Target, a bacterial universal stress protein: MFSKILLPSDFSECSADAARAARRLAEHFGSRLTVLHVLDEPAAFDPMFRGEVPVELLRGRMEQYAREGMERFVDTHFQGIPDVATLTASGVPYREIIRTARETGAGLIVIGTHGRTGVEHVIFGSTAEKVVRMAPCPVLSVRQGDREFVHP

Starting design, a 70-residue minibinder: MSEDDKRYLINLSKYAEVELDEEGILMFRLVDEDGVIFEVFFPESLDPQAPEVLRGIVKVLFGWSEEDIQ

Predicted starting complex, target first:
């Protein structure tokens, strides 16, 4: 069941918590990890951006940022993991996450979420909520900053 | 009205909560003194693999034993 794990990442600290969970699962089960970053597409003809920066240059900078972010993310979290694939997609994040899960045959999606101060449960962003509702496989949501063991 | 239609299965473990929403998504939530630690969502309410997925997650990530999971 854990043979293929999909880890969407925006390179944030929430994604780091999800990465630690995914790493442990992959180490234990010998899983293939696919790390996915989705570039949000900027408006192709936003007059403000066309007037200041060519669209092609903006995309080039975004793609370079994504490559560098992915390299740092994998180097930080997945050294020593033998089967790590990286993918970058452009589009609406939740759609690309679902598409990738289907295409790779992922058996688990691991996603990071934020804990809200003063409440007892994790609050989803709109992307995570849509992923949970549309995923073709189970979704593990990991709270930022949680302890690894919970036993009385 | 039937109150049983909205009941959740709550007793997988003393630290775990289980909910089934009206859309058929089964949710498992692990809770400690500081609140929710993680949630697992299953796209089908009667997924026969749900117990094995949950067992794997709690054993590997949180050190739960067979007695804890039941």
């Amino acid at each position: 069941m854990f043979s293929k794990i999909l880890l969407p990442s925006d390179f944030s600290e929430c994604s780091a918590d999800a990465a630690r969970a995914a790493r442990r699962l992959a180490e234990h089960f010998g899983s293939r990890l696919t790390v996915l970053h989705v570039l949000d597409e900027p408006a192709a003809f936003d007059p403000m951006f066309r007037g200041e920066v060519p669209v092609e240059l903006l995309r080039g900078r975004m793609e370079q940022y994504a490559r560098e972010g992915m390299e740092r993310f994998v180097d930080t979290h997945f050294q020593g993991i033998p089967d790590v694939a990286t993918l970058t997609a452009s589009g609406v994040p939740y759609r690309e996450i679902i598409r990738t899960a289907r295409e790779t045959g992922a058996g688990l999606i691991v996603i990071g979420t934020h804990g809200r101060t003063g409440v007892e449960h994790v609050i989803f962003g709109s992307t995570a909520e849509k992923v949970v509702r549309m995923a073709p496989c189970p979704v593990l949501s990991v709270r930022q900053g949680d302890r690894e063991f919970v036993h009385p | 009205m039937s109150e049983d239609d909205k009941r959740y299965l709550i007793n997988l473990s003393k630290y775990a909560e289980v909910e089934l929403d009206e859309e058929g998504i089964l949710m498992f939530r692990l809770v400690d003194e500081d609140g929710v630690i993680f949630e697992v969502f299953f796209p089908e309410s009667l997924d026969p693999q749900a117990p094995e997925v949950l067992r794997g997650i709690v054993k590997v990530l949180f050190g739960w034993s067979e007695e804890d999971i039941q």

The site centred on the target strand running from Val139 to Arg143. The binder's third strand paired with it through the backbones of Ile37, Glu39 and Phe41. The binder's second helix lay against the target's N-terminus and the helix bearing Arg24, Leu25, His28 and Phe29, while a binder loop reached target Arg133. All structures and binding changes described here were computed, and none was measured in the lab.

## Mutant 1: positions 37, 43 and 57

After mutation of isoleucine 37 to arginine, proline 43 to methionine and isoleucine 57 to tyrosine, predicted affinity was lower. In the starting design, which remained the parent, Ile37 paired with target Arg143, Pro43 rested on target Cys137 and Pro138, and Ile57 met target Phe2. The mutant could not be placed reliably, so the cause stayed unknown.

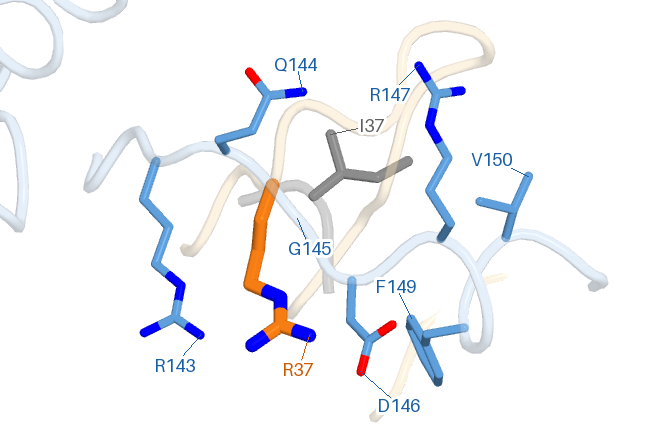
Isoleucine 37 to arginine near target Arg143 and Phe149, with the old side chain gray, the new one orange and target residues blue. Here and below, any dashes link polar atoms that lie close in one sampled model; the text goes by what most predictions agree on, which may be fewer bonds.

## Mutant 2: position 60

Following valine 60 to leucine, modelled binding was reduced. Val60, on the second helix, sat against target Arg24, Leu25, His28 and Phe29. Leucine kept all but Arg24, which suggested that the shorter, branched valine fitted this surface better.

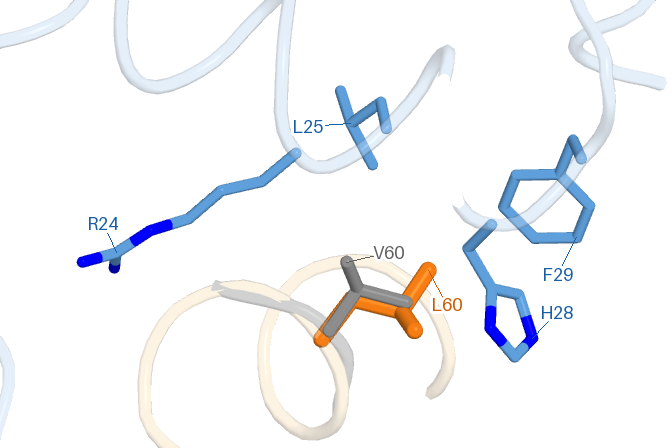
Valine 60 to leucine beside target Arg24, Leu25, His28 and Phe29.

## Mutant 3: positions 23, 34 and 42

Glutamate 23 to aspartate, aspartate 34 to glutamate and phenylalanine 42 to methionine left the predicted hold about as it was. Asp23 kept the salt bridge to target Arg133, Met42 still covered target Pro138, and the longer Glu34 formed a salt bridge with target Arg147. The added charge pair came with no net gain, and the mutations were not kept.

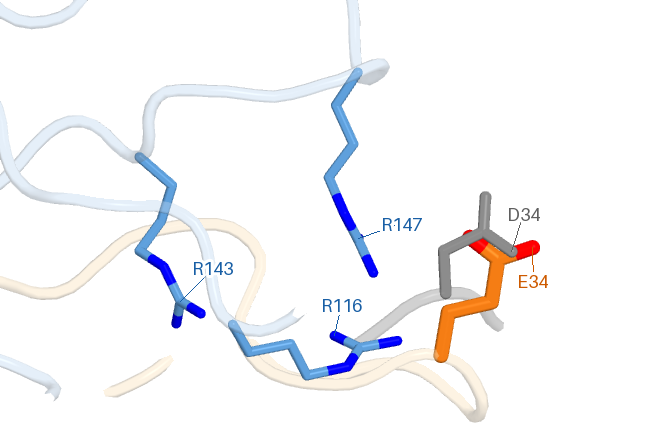
Aspartate 34 to glutamate with target Arg116, Arg143 and Arg147.

## Mutant 4: positions 23, 52 and 59

After glutamate 23 to aspartate, glutamate 52 to alanine and lysine 59 to serine, computed affinity was far higher, and this mutant became the parent. Asp23 preserved the bridge to target Arg133. On the second helix, Glu52 had only grazed target Phe2, and Ala52, Lys59 and Ser59 made no lasting contact. Binder Ile37 gained packing against target Phe149, but the contacts hardly explained so large a gain, and no single mutation could be credited.

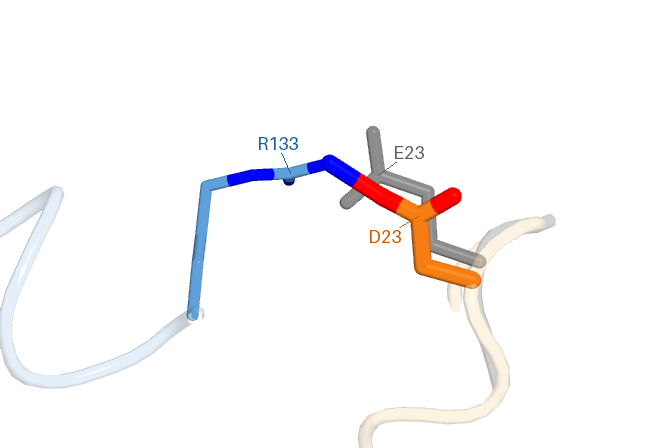
Glutamate 23 to aspartate beside target Arg133.

## Mutant 5: position 66

Following glutamate 66 to aspartate, predicted binding was greatly reduced. Neither residue, in the binder's C-terminal loop, steadily engaged the target. Elsewhere, binder Tyr15 lost target Pro152 and binder Leu61 lost target Leu25, so the shorter side chain may have acted indirectly.

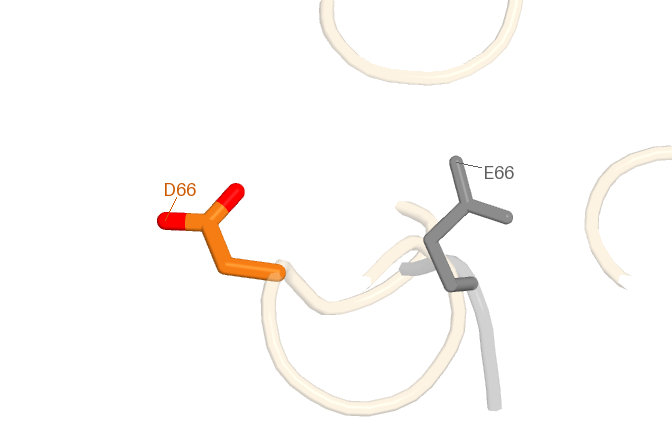
Glutamate 66 to aspartate, with the parent laid onto the mutant's pose and no target residue near enough to draw.

## Mutant 6: position 61

Leucine 61 to serine left the modelled hold tighter, and the mutation was carried into the parent. Leu61, on the second helix, had lain against target Ala21, Arg24 and Leu25, whereas Ser61 made a backbone hydrogen bond to Arg24. The binder shifted, giving up contacts that included its Asp32 salt bridge to target Arg147, while its Gly35 paired with the backbone of target Gly145. The smaller residue may have let it settle into a longer strand pairing.

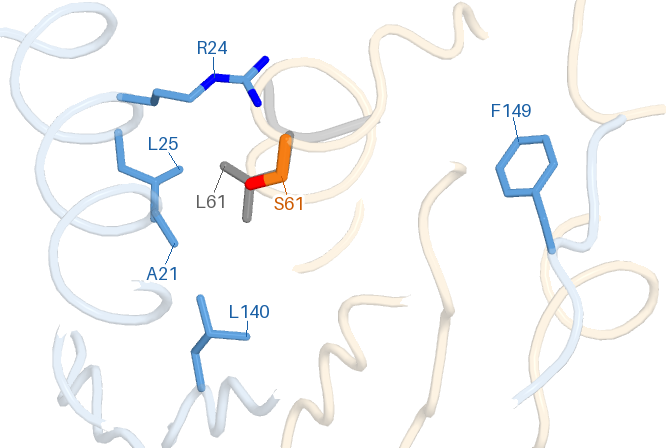
Leucine 61 to serine near target Ala21, Arg24 and Leu25.

## Mutant 7: positions 15, 19 and 64

After tyrosine 15 to valine, glutamate 19 to asparagine and tryptophan 64 to glutamine, expected affinity was far lower. The rings of Tyr15 and Trp64 had held the target's tail at His151 and Pro152, and Glu19, on the first strand, had hydrogen-bonded to target His121. None of the smaller replacements kept a stable contact, which plausibly explained the loss without showing which mattered most.

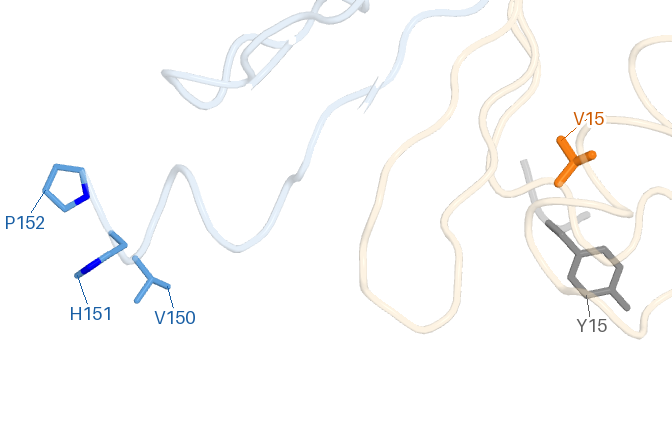
Tyrosine 15 to valine beside target Val150, His151 and Pro152.

## Mutant 8: positions 41, 53 and 64

Following phenylalanine 41 to tryptophan, valine 53 to tryptophan and tryptophan 64 to methionine, computed binding was sharply reduced. Trp41 kept the strand pairing and hydrogen-bonded to target Ser141, but lost target Ile123. Trp53 traded target Met1 and Pro138 for a broader patch including Phe2, Phe29 and Leu108, while Met64 let go of the target's tail. Added bulk, the released tail or both could have been responsible.

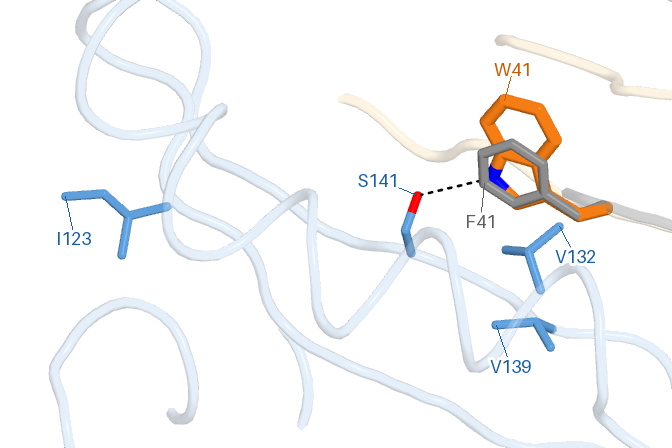
Phenylalanine 41 to tryptophan among target Ile123, Val132, Val139 and Ser141.

## Mutant 9: position 36

Valine 36 to isoleucine left the predicted hold essentially as it was, and the parent was retained. This third-strand side chain moved its contact from target Asp17 to Gln144. The position apparently had room for an extra carbon but little use for it.

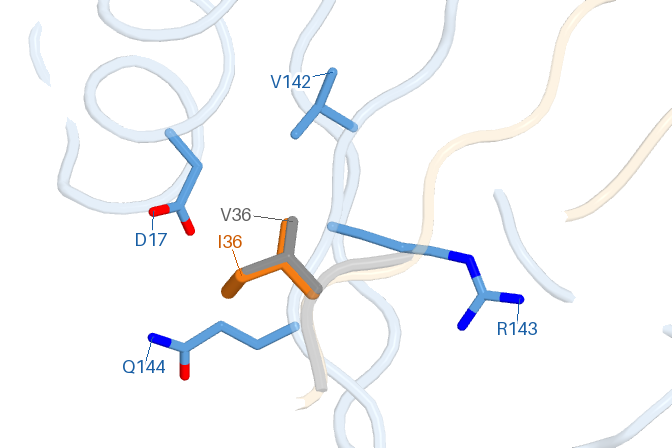
Valine 36 to isoleucine near target Asp17 and Gln144.

## Mutant 10: positions 33, 39 and 57

After glutamate 33 to arginine, glutamate 39 to alanine and isoleucine 57 to leucine, modelled affinity was far lower. In the parent, loop residue Glu33 had no regular partner, Glu39 formed a salt bridge with target Arg143, and Ile57 lay on target Phe2 and Leu140. No dependable pose emerged. Removing negative charge near the target's arginines was a possible cause, though it could not be separated from the change at 57.

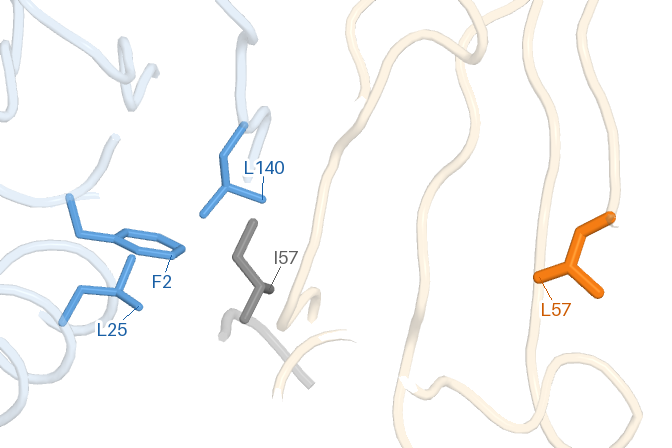
Isoleucine 57 to leucine, laid onto the parent's pose, with target Phe2, Leu25 and Leu140.

## Mutant 11: positions 31, 37 and 39

Following valine 31 to lysine, isoleucine 37 to tryptophan and glutamate 39 to histidine, predicted binding was greatly reduced. Val31 had brushed target Arg147 through Phe149, while Ile37 and Glu39 both engaged target Arg143 from the pairing strand. The mutant's placement was too uncertain to interpret, although it too lacked the acid at 39.

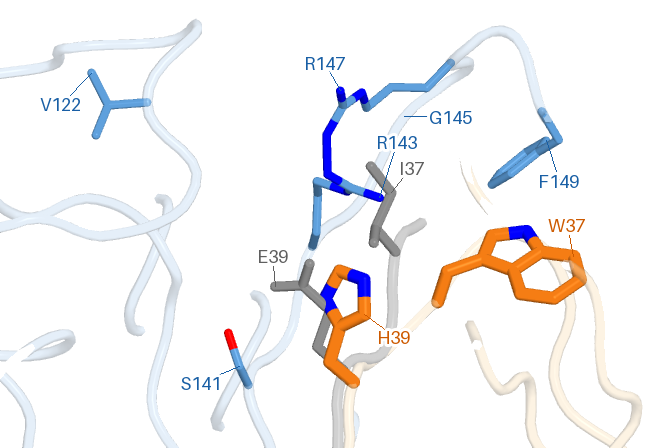
Isoleucine 37 to tryptophan and glutamate 39 to histidine near target Ser141, Arg143 and Gly145.

## Mutant 12: position 59

Serine 59 to glycine left the computed hold far looser than the parent's. Ser59 had no persistent contact, and Gly59 only skimmed target Arg24. Elsewhere, binder Tyr15, Asp21 and Ala52 lost target Pro152, Arg133 and Met1, respectively. Glycine tends to destabilize helices, so it may have unsettled the second helix and the binder's seating.

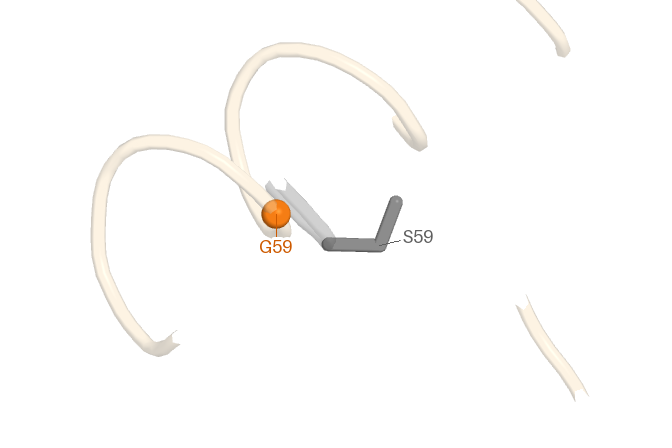
Serine 59 to glycine, with no target residue near enough to draw.

## Mutant 13: position 43

After proline 43 to threonine, expected affinity was about the same, and proline stayed. This loop residue exchanged packing on target Cys137 for glancing contact with Val132, Arg133 and Ala135. Gains and losses elsewhere may have balanced out, and the proline ring did not appear essential.

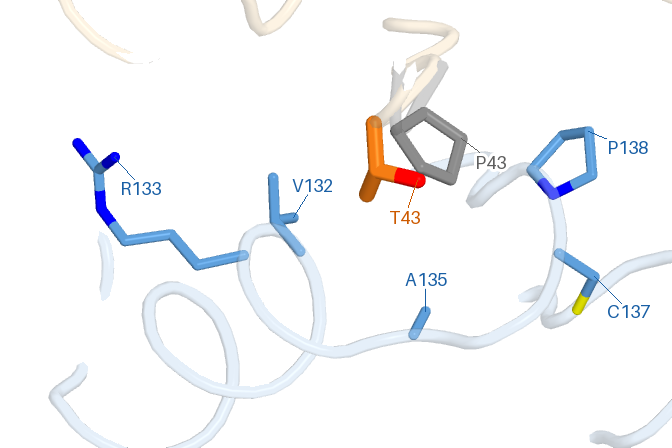
Proline 43 to threonine near target Val132, Arg133, Ala135 and Cys137.

## Mutant 14: position 39

Following glutamate 39 to lysine, modelled binding was sharply reduced. The backbone still paired with target Ser141, but the salt bridge to target Arg143 disappeared, and binder Tyr15 and Trp64 both lost target Pro152. This lone mutation suggested that the negative charge mattered, consistent with the mutants carrying alanine or histidine here.

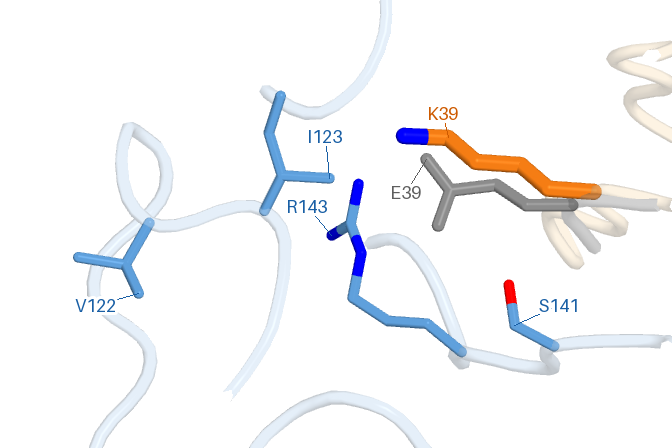
Glutamate 39 to lysine beside target Ser141 and Arg143.

## Mutant 15: position 21

Aspartate 21 to tryptophan left the predicted hold much as it was and was not adopted. On the first strand, a salt bridge to target Arg133 gave way to packing against target Val132 and Arg133. An aromatic ring can lie along an arginine side chain, and this apparently compensated for the lost charge pair.

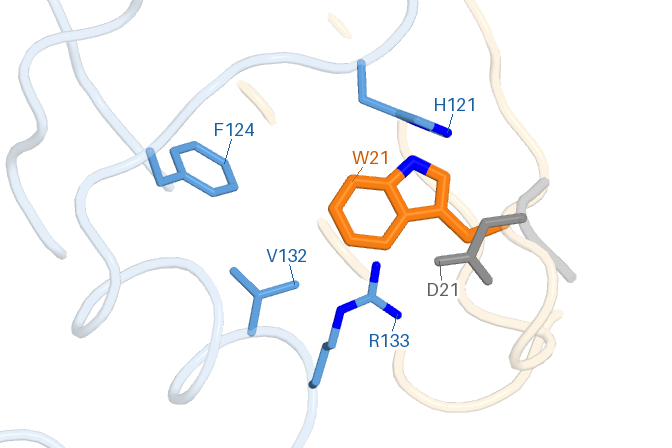
Aspartate 21 to tryptophan with target His121, Phe124, Val132 and Arg133.

## Mutant 16: position 68

After aspartate 68 to threonine, computed affinity was lower. Asp68, near the binder's C-terminus, had lightly touched target Pro152, and Thr68 had no steady partner. Binder Tyr15 also lost Pro152, and binder Val53 slid from target Met1 and Pro138 to Phe2, so the effect was probably indirect.

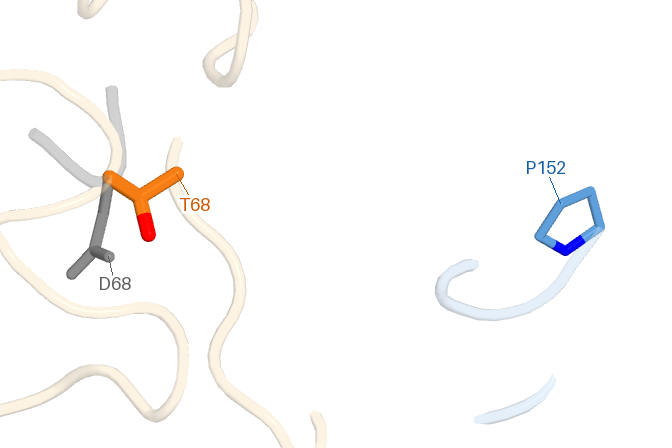
Aspartate 68 to threonine near target Pro152.

## Mutant 17: position 41

Following phenylalanine 41 to isoleucine, predicted binding was greatly reduced. Ile41 kept the backbone pairing with target Val139 and the packing on Val132, but no longer reached target Ile123. Tryptophan had also lost that contact, suggesting that phenylalanine's size and shape mattered beyond its hydrophobicity.

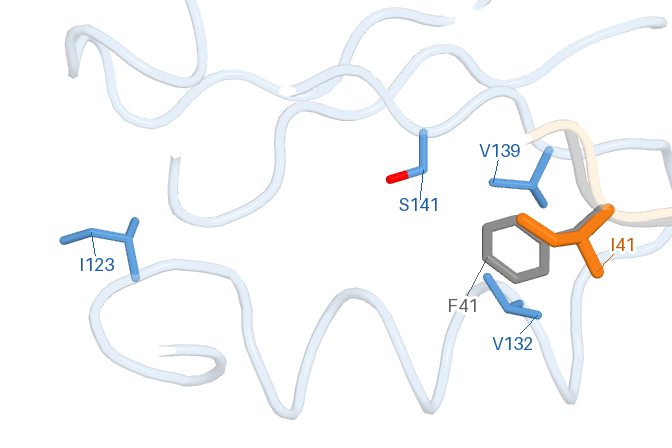
Phenylalanine 41 to isoleucine among target Ile123, Val132, Val139 and Ser141.

## The best design

Mutant 6 was the best overall, with predicted binding far stronger than the starting design's. It carried glutamate 23 to aspartate, glutamate 52 to alanine, lysine 59 to serine and leucine 61 to serine.

Final sequence: MSEDDKRYLINLSKYAEVELDEDGILMFRLVDEDGVIFEVFFPESLDPQAPAVLRGIVSVSFGWSEEDIQ

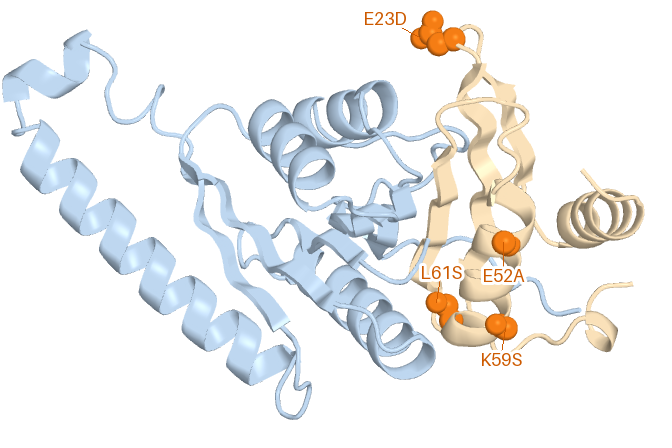
The whole final complex, with the target pale blue, the binder pale orange and side chains that differ from the start as orange spheres.

## What the target wanted

The predictions favored a binder strand whose residues 35, 37, 39 and 41 paired with the backbones of target Gly145, Arg143, Ser141 and Val139. Along it, the clearest preferences were glutamate at 39, opposite target Arg143, and phenylalanine at 41, against target Ile123 and Val132.

On the binder's second helix, they favored valine over leucine at 60 and serine over leucine at 61, with nonpolar residues at 52, 53 and 57 covering the target's N-terminus. Aromatics at binder 15 and 64 held target His151 and Pro152 and seemed worth keeping, though neither was tested alone. Acids at binder 21 and 23 met target Arg133, but tryptophan served about as well at 21. Positions 36 and 43 also tolerated the single mutations tried.

The predictions argued against lysine at 39, isoleucine at 41 and glycine in the helix at 59. They also called for care at binder 66 and 68, where modest changes weakened modelled binding despite little or no direct contact with the target.